How does a protein get a grip on a surface that is partly oily, partly charged and partly bare backbone? Hydrophobic side chains need cover from water, while any polar group that gets buried needs a partner to replace the water it loses. That is the problem posed by our target, the cytotoxic translational repressor of a toxin-antitoxin stability system from Methanomicrobiales. The binder is a nanobody of 126 residues. Every structure and outcome here is a computed prediction, untested by experiment.

Target sequence: MPYTVIWTEKALKNLKKLPRETAARIVAAVERTRANPLDHLHPLRGSPYFKLRVGNYRVILDLRKKAMIVYVIKVGKRENVYDRI

Starting nanobody: QVQLVESGGGLVQAGDSLRLSCAASGRGSSFLNVAWFRQAPGKEREFVAAINLITDSTYYADSVRGRFTISKDNAKNTVNLRMNSLKSEDTAIYYCAASRRSPGSYYNKEAFYSYWGQGTQVTVSS

The predicted pose of the binder on its target:
């Protein structure tokens, strides 16, 4: 059973600042993780969050295994995305 | 909280066109998907059209494909439904609905949408 993917308002606002093609690629990449998130997502050291790499961008995710939900928390370039996590 | 408000409904003749608009306001009004549903008297509410606000992908019920066009207006922060070649069977209350969930194949299911407008009446006379 695939996970439900829920985008936070912050993550959606992050995507709206990106070129459409880039935002669409990030959405597609997150969608591909639904069946087996642990196969694709890497834990962040010192954090309950996970990351997914999409080119120069990183997606920060909160994986709720019991509920079968993946929350997309924020999206940003690798240089900046880890600020205030 | 988030409010969705439909506008643009009215009484028209068969063959006419109408444009419906859905405006989102309030805190938390960013969504991934917006859809239009409609409910005719005595019938279950049915899917009409949906748009993904990030990818611009669009989806249509078979009964409206080629006649209706869903689009977004980023400047006004609205989602619009242009309805051409209207038929009497298009008579219904039209509802705007929104979601932050990735749809998979569920873009046409009511349960997928967490936010709903009050609806706007479209009446098509023959």
């Amino acid at each position: 059973m695939p996970y439900t993917v829920i985008w936070t308002e912050k993550a959606l606002k992050n995507l709206k600042k990106l070129p459409r093609e880039t935002a669409a690629r990030i959405v597609a990449a997150v969608e591909r993780t639904r069946a087996n998130p642990l196969d694709h997502l890497h834990p962040l050291r010192g954090s309950p969050y996970f990351k997914l790499r999409v080119g120069n961008y990183r997606v920060i995710l909160d994986l709720r295994k019991k509920a079968m939900i993946v929350y997309v928390i924020k999206v940003g370039k690798r240089e900046n995305v880890y600020d205030r996590i | 909280q988030v409010q969705l408000v439909e506008s643009g409904g009215g009484l028209v003749q068969a063959g006419d066109s109408l444009r419906l608009s859905c405006a989102a306001s309030g805190r938390g009004s960013s969504f991934l998907n917006v859809a239009w549903f409609r409910q005719a008297p005595g019938k279950e509410r049915e899917f009409v059209a949906a748009i993904n606000l990030i990818t611009d992908s669009t989806y249509y019920a078979d009964s409206v494909r080629g006649r209706f066009t869903i689009s977004k207006d980023n400047a006004k922060n609205t989602v619009n439904l242009r309805m051409n070649s209207l038929k009497s069977e298009d008579t219904a209350i039209y509802y705007c609905a929104a979601s932050r969930r990735s749809p998979g194949s569920y873009y046409n299911k009511e349960a997928f949408y967490s936010y709903w407008g009050q609806g706007t009446q479209v009446t098509v006379s023959s």

Numbering runs sequentially along each chain, with no antibody scheme. The target offers a strand (T4 to W7) and helices that mix the hydrophobic L12, L15 and V27 with the charged E9, R20, E31 and R34.

In the starting model, the binder's CDR1 loop rests S30 against the target's L12, and L32 against W7 and L12. From CDR2, I54 meets L15, A23 and V27, T55 meets A24, and D56 forms a salt bridge with R20. CDR3 follows the strand, with R101 against T4 and the backbones of R100 and S102 hydrogen bonding to those of W7 and V5. This design is the current lead until a mutant outranks it. All changes are in the binder.

F31I+R100W+S102W ranks far worse, and the model cannot place it reliably. F31 only grazes the target's L12 in the lead, but R100 and S102 pair with the strand, and S102 also hydrogen bonds to W7 and R34. Two tryptophans may be too bulky here, though the three changes cannot be separated.

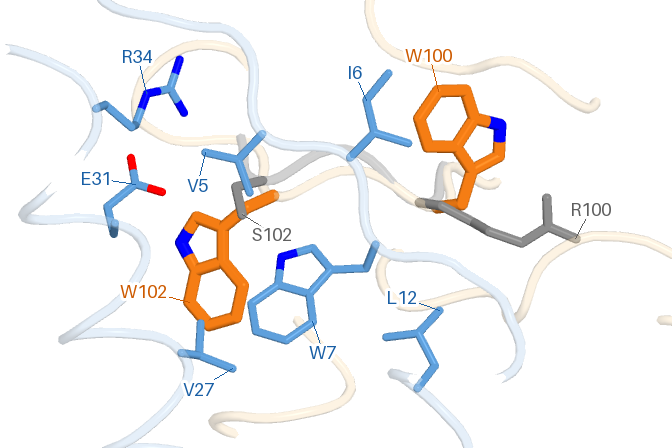
S102W and R100W laid onto the earlier pose near the target's V5, W7, L12 and E31, with old side chains gray, new ones orange and target residues blue. Each close-up shows one of several predicted models, with close polar atoms joined by dashes; some don't hold up in repeat predictions, and the text doesn't count them.

With L32A+S102V, predicted binding is much weaker and the pose is uncertain. Alanine cannot cover the target's W7 and L12 as leucine does, and valine lacks the serine hydroxyl. Either loss could be responsible.

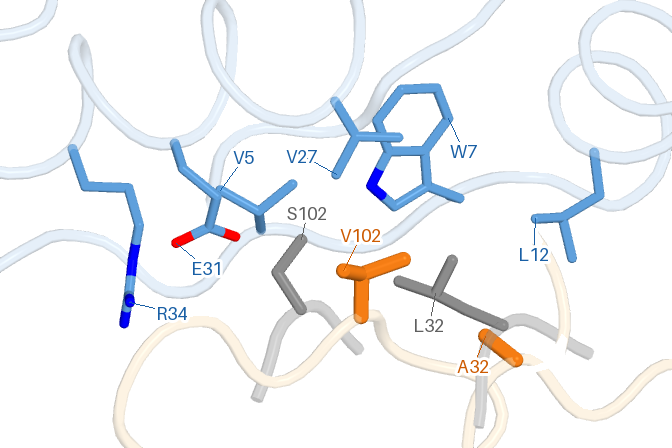
S102V and L32A with the target's V5, W7, L12 and E31.

N33A alone is far inferior by the score. Neither the asparagine nor the alanine keeps up any contact with the target, so the contacts do not explain the drop.

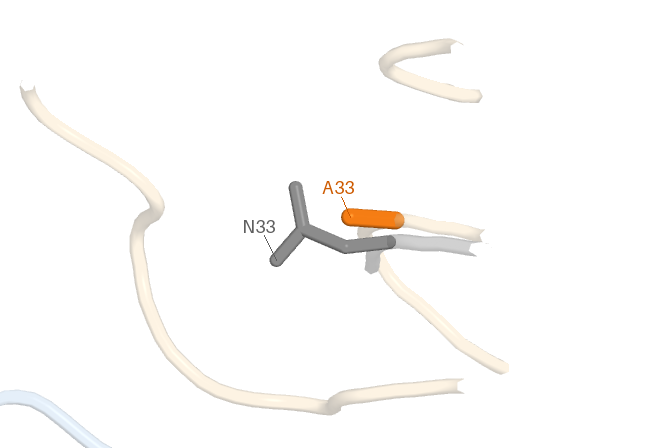
N33A, with no target residue close enough to draw.

S29T+G104L ranks better and becomes the current lead. T29 brushes the target's E9 just as serine did, and L104 gives up glycine's faint contact with E31 and R34. The gains appear at the binder's S30, which now hydrogen bonds to E9 and K16, while the bonds from G28 to E9 and from S102 to R34 disappear. The pair may work by resettling the loops, but neither change can be credited alone.

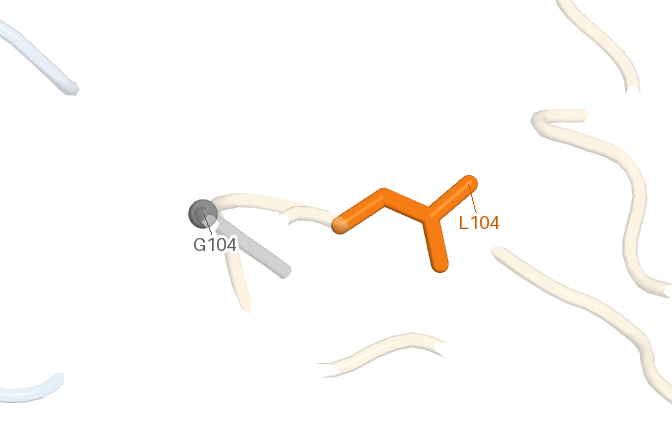
G104L, with the old binder laid onto the new pose and no target residue close enough to draw.

N52H leaves predicted binding essentially unchanged, so the lead stays. Asparagine makes no lasting contact, and the larger histidine only just reaches the target's V27.

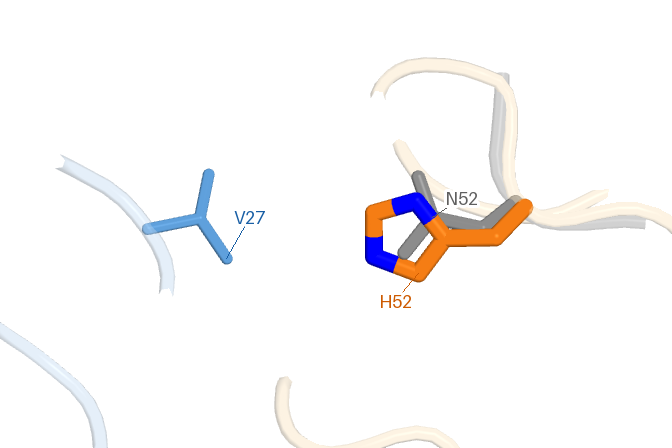
N52H beside the target's V27.

T29P+S102G+P103Y is predicted to bind much more weakly, with no dependable pose. In the current lead, S102 hydrogen bonds to the target's W7 and E31, and P103 lies against E31 and R34. Glycine removes the hydroxyl, and losing the proline next door may loosen CDR3 further. A new proline at 29, near E9, could also distort CDR1.

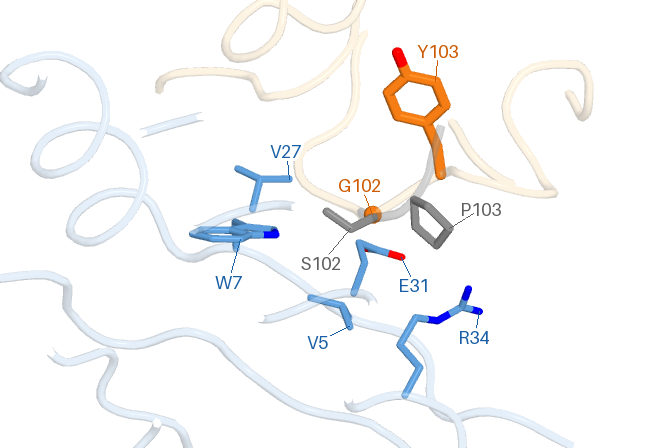
S102G and P103Y with the target's V5, W7, E31 and R34.

R101K ranks about the same and is not kept. Lysine lies against the target's T4 just as arginine does, which suggests that either long, positively charged side chain will serve.

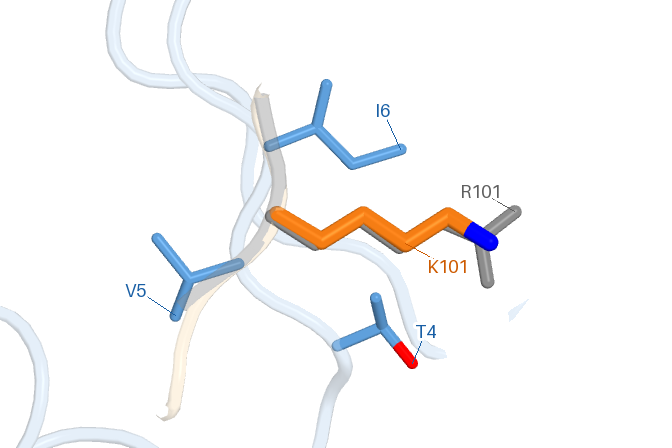
R101K alongside the target's T4, V5 and I6.

For S30T+S102V, predicted binding is greatly reduced. V102 keeps the backbone bond to the target's V5 but cannot make serine's hydrogen bonds to W7 and E31. T30 touches E9, L12 and K13, yet loses the bonds to E9 and K16 despite having a hydroxyl. T29 gains a backbone bond to E9, but the binder's R100 loses its salt bridge there, and R101 and P103 slip off T4 and E31. Mere contact seems a poor substitute for well-aimed polar bonds.

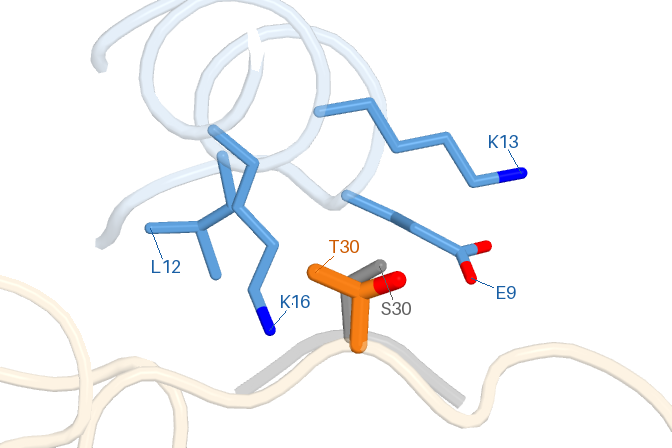
S30T among the target's E9, L12, K13 and K16.

N52H+S57K+S105D is neither superior nor inferior by the score, and the lead holds. D105 gains a salt bridge with the target's R34, H52 grazes V27 and K57 stays clear of the target, while T55 loses contact with A24. The gain and loss may cancel, or the salt bridge may be worth little, as is common where water competes for the charges.

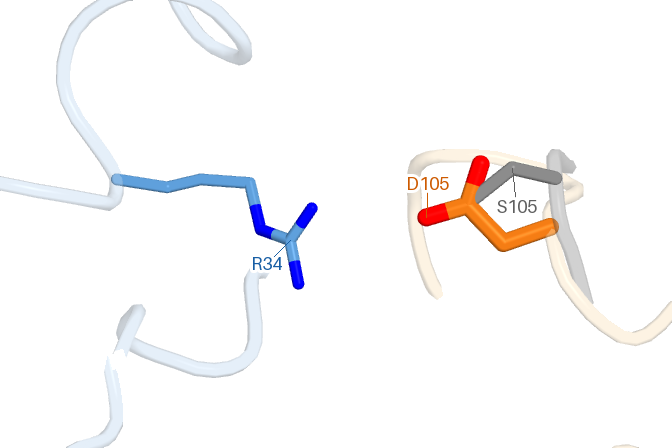
S105D with the target's R34.

G28H+S30R+Y106W ranks worse. H28 makes fuller contact with the target's E9 than glycine does, and R30 forms a salt bridge with it while touching L12 and K13. But serine's hydrogen bonds to E9 and K16 are gone, and arginine brings positive charge close to two target lysines, which may outweigh the gains. Position 106 has no regular contact before or after.

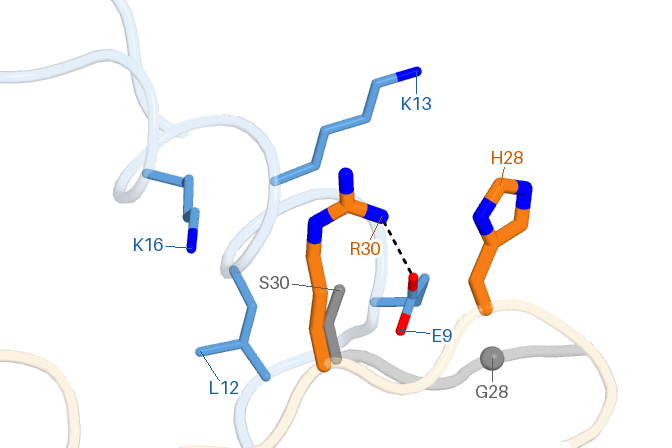
S30R and G28H near the target's E9, L12, K13 and K16.

With N33A+S99T+S114T, predicted binding is improved, and this mutant takes over as the current lead. None of the three positions holds a contact with the target before or after, and S102 even stops nestling against V5, so the contacts offer no explanation. N33A was very costly alone in the starting design, so its effect apparently depends on the residues around it.

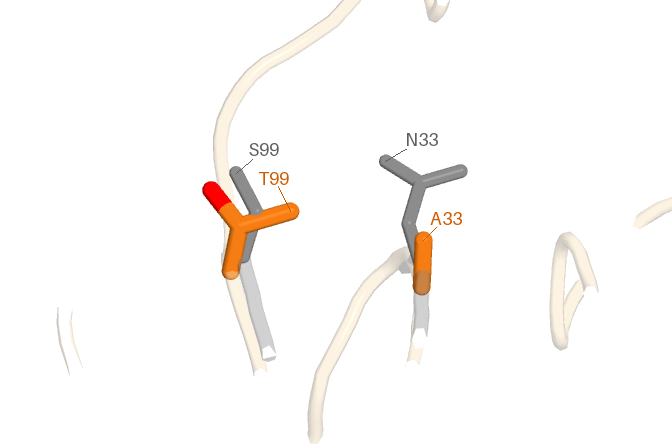
N33A and S99T, with no target residue near enough to draw.

N52H, made on this new background, is predicted to bind more tightly and is carried forward. Histidine again adds only a light touch on the target's V27. Since the same touch brought no benefit earlier, it is hardly a full explanation. The recent changes inside the binder may accommodate the ring better.

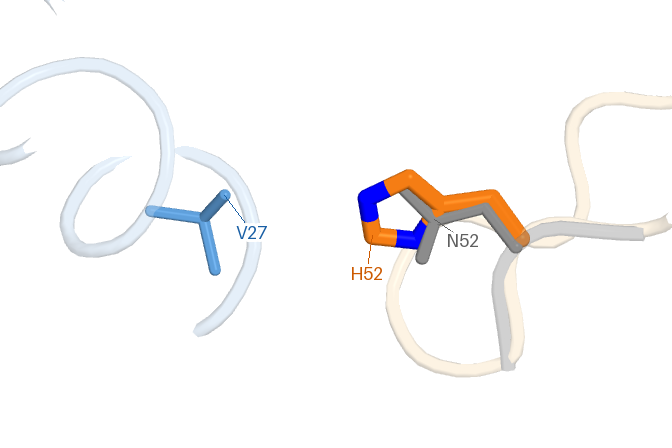
N52H next to the target's V27.

G28Q+L32R is far inferior by the score, and no convincing pose emerges. G28 only skims the target's E9 in the lead, whereas L32 covers W7 and L12. Putting a charge on that hydrophobic patch is the likelier problem, though losing glycine's flexibility could contribute.

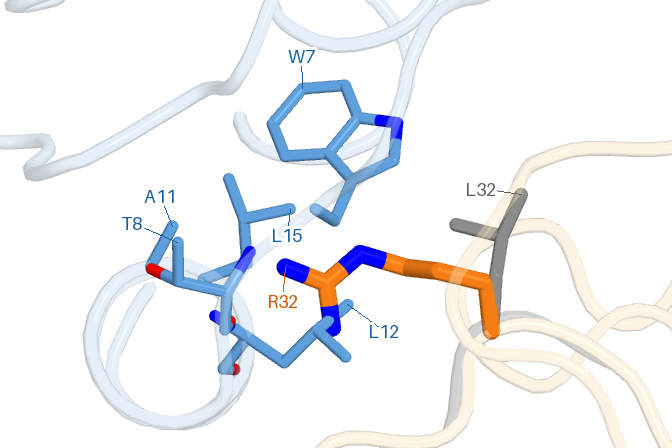
L32R laid onto the earlier pose by the target's W7, L12 and L15.

Predicted binding is much weaker for I54L+T55M+S102E. L54 keeps the target's L15 but loses A23, and M55 meets A24 as threonine did. E102 touches V27 and E31 but loses the backbone bond to V5 and the hydrogen bonds to W7 and E31, while P103 also leaves E31. An acid beside another acid plausibly pushes the loop off the strand.

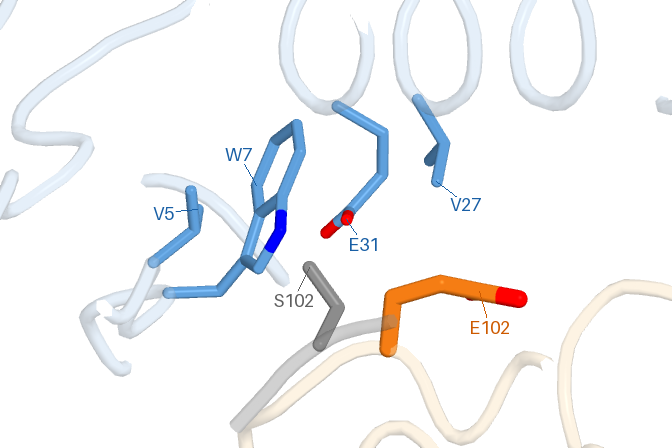
S102E with the target's V5, W7, V27 and E31.

S30R+D56S+S102A ranks far worse. R30 keeps the backbone bond to the target's E9 and trades serine's side-chain bond for a salt bridge. S56 gives up the salt bridge to R20 and scarcely reaches it. A102 preserves the backbone pairing with V5 but cannot bond to W7 or E31. Alanine should fit easily, so any harm at 102 probably comes from the missing hydroxyl, although the loss at R20 could matter as much.

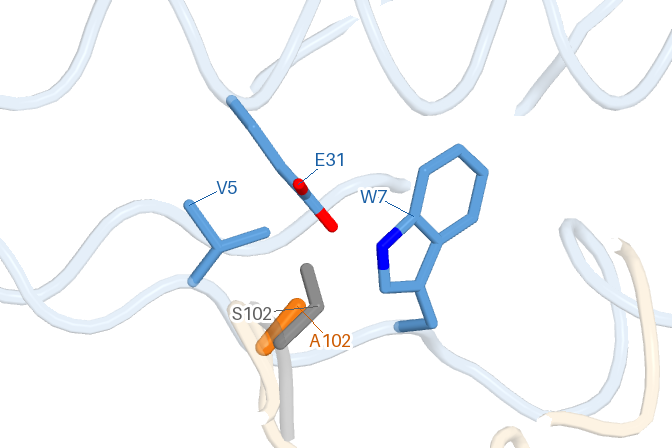
S102A with the target's V5, W7 and E31.

S30I+R101L+S102R shows sharply reduced predicted binding, and its position on the target is unresolved. The changes remove the hydroxyls that bond to the target's E9, W7 and E31, and shorten the side chain lying against T4. Arginine might seem a natural partner for E31, but it may be too large for the space serine occupies.

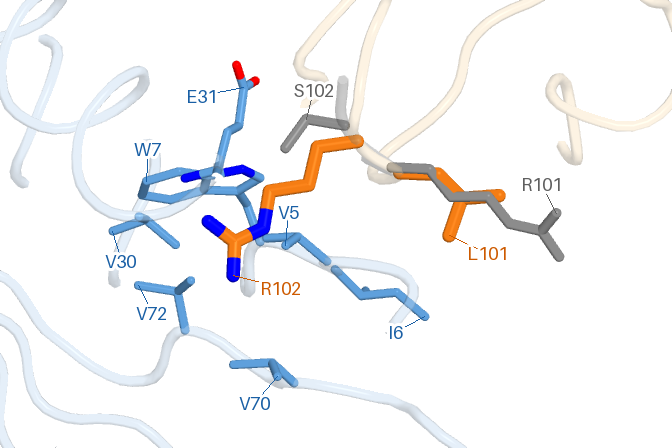
S102R and R101L laid onto the earlier pose near the target's V5, I6, W7 and E31.

I54V+R100S+S102T is predicted to bind far more weakly, again without a trustworthy pose. Valine offers less surface to the target's L15 and A23. Serine can reproduce neither R100's reach across W7 and L12 nor its salt bridge with E9. Threonine keeps a hydroxyl at 102, but in this company we cannot tell whether it would serve.

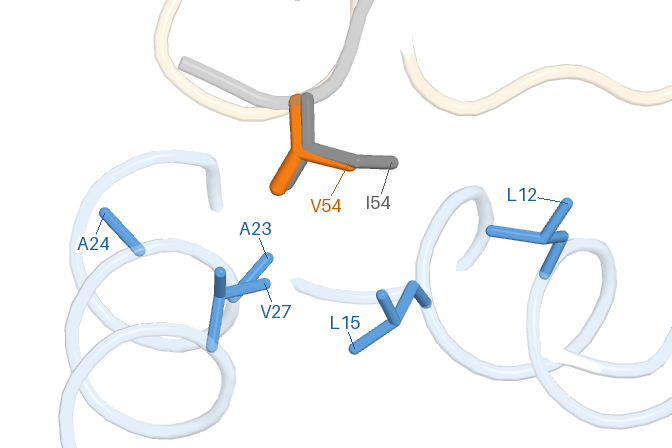
I54V with the target's L15, A23, A24 and V27.

S57K+R101K makes no real difference to the ranking and is not adopted. Position 57 stays out of contact, and K101 preserves the contact with the target's T4, as it did before.

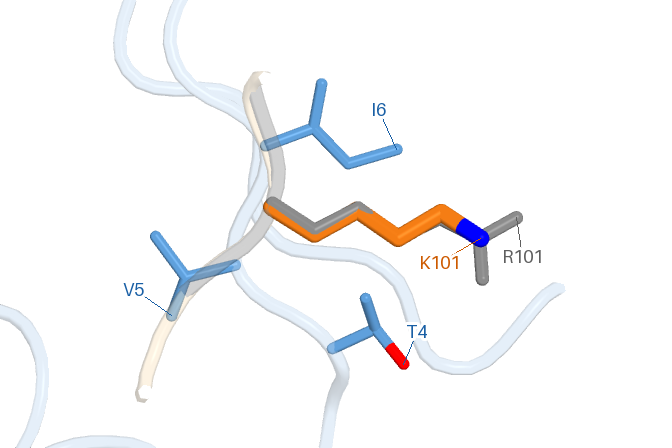
R101K by the target's T4, V5 and I6.

The best design overall carries S29T+N33A+N52H+S99T+G104L+S114T. It ranks far better than the start, and its interface is predicted with confidence.

Final nanobody: QVQLVESGGGLVQAGDSLRLSCAASGRGTSFLAVAWFRQAPGKEREFVAAIHLITDSTYYADSVRGRFTISKDNAKNTVNLRMNSLKSEDTAIYYCAATRRSPLSYYNKEAFYTYWGQGTQVTVSS

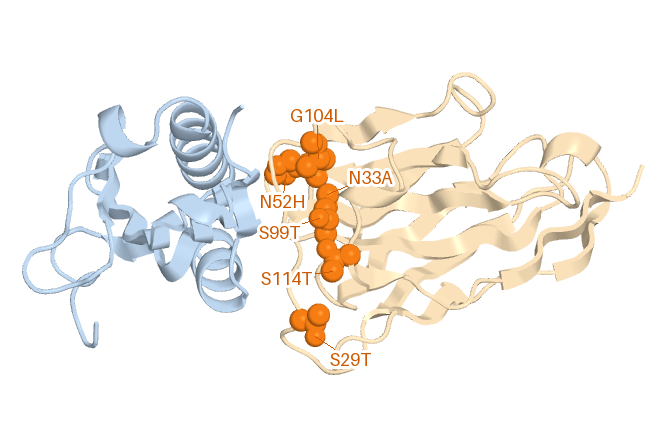
The whole final complex, with the target pale blue, the binder pale orange and side chains that differ from the start as orange spheres.

So what does this target want? The predictions favor a CDR3 that pairs with the strand, through the backbone of R100 at the target's W7 and of S102 at V5. Serine is the favored residue at 102, where its small side chain bonds to W7 and E31. Every mutant replacing it ranks far worse, although each carries other changes too. Around it, the models favor arginine at 100 to span W7 and L12 and pair with E9, arginine or lysine at 101 against T4, and proline at 103 against E31 and R34.

On the helices, they favor a small hydrogen-bonding serine at 30 for E9, hydrophobic L32 over W7 and L12, I54 against L15 and A23, T55 at A24, and an acid at 56 facing R20. These preferences rest on the modelled contacts and on combined changes. The predictions argue against bulk, charge or a missing hydroxyl at 102, against shrinking or charging L32, and against assuming that an extra salt bridge will help. All the predicted gains come from positions that touch the target lightly or not at all, so the favored approach is to keep the main contact residues and vary their neighbors, judging each change on the background where it will be used.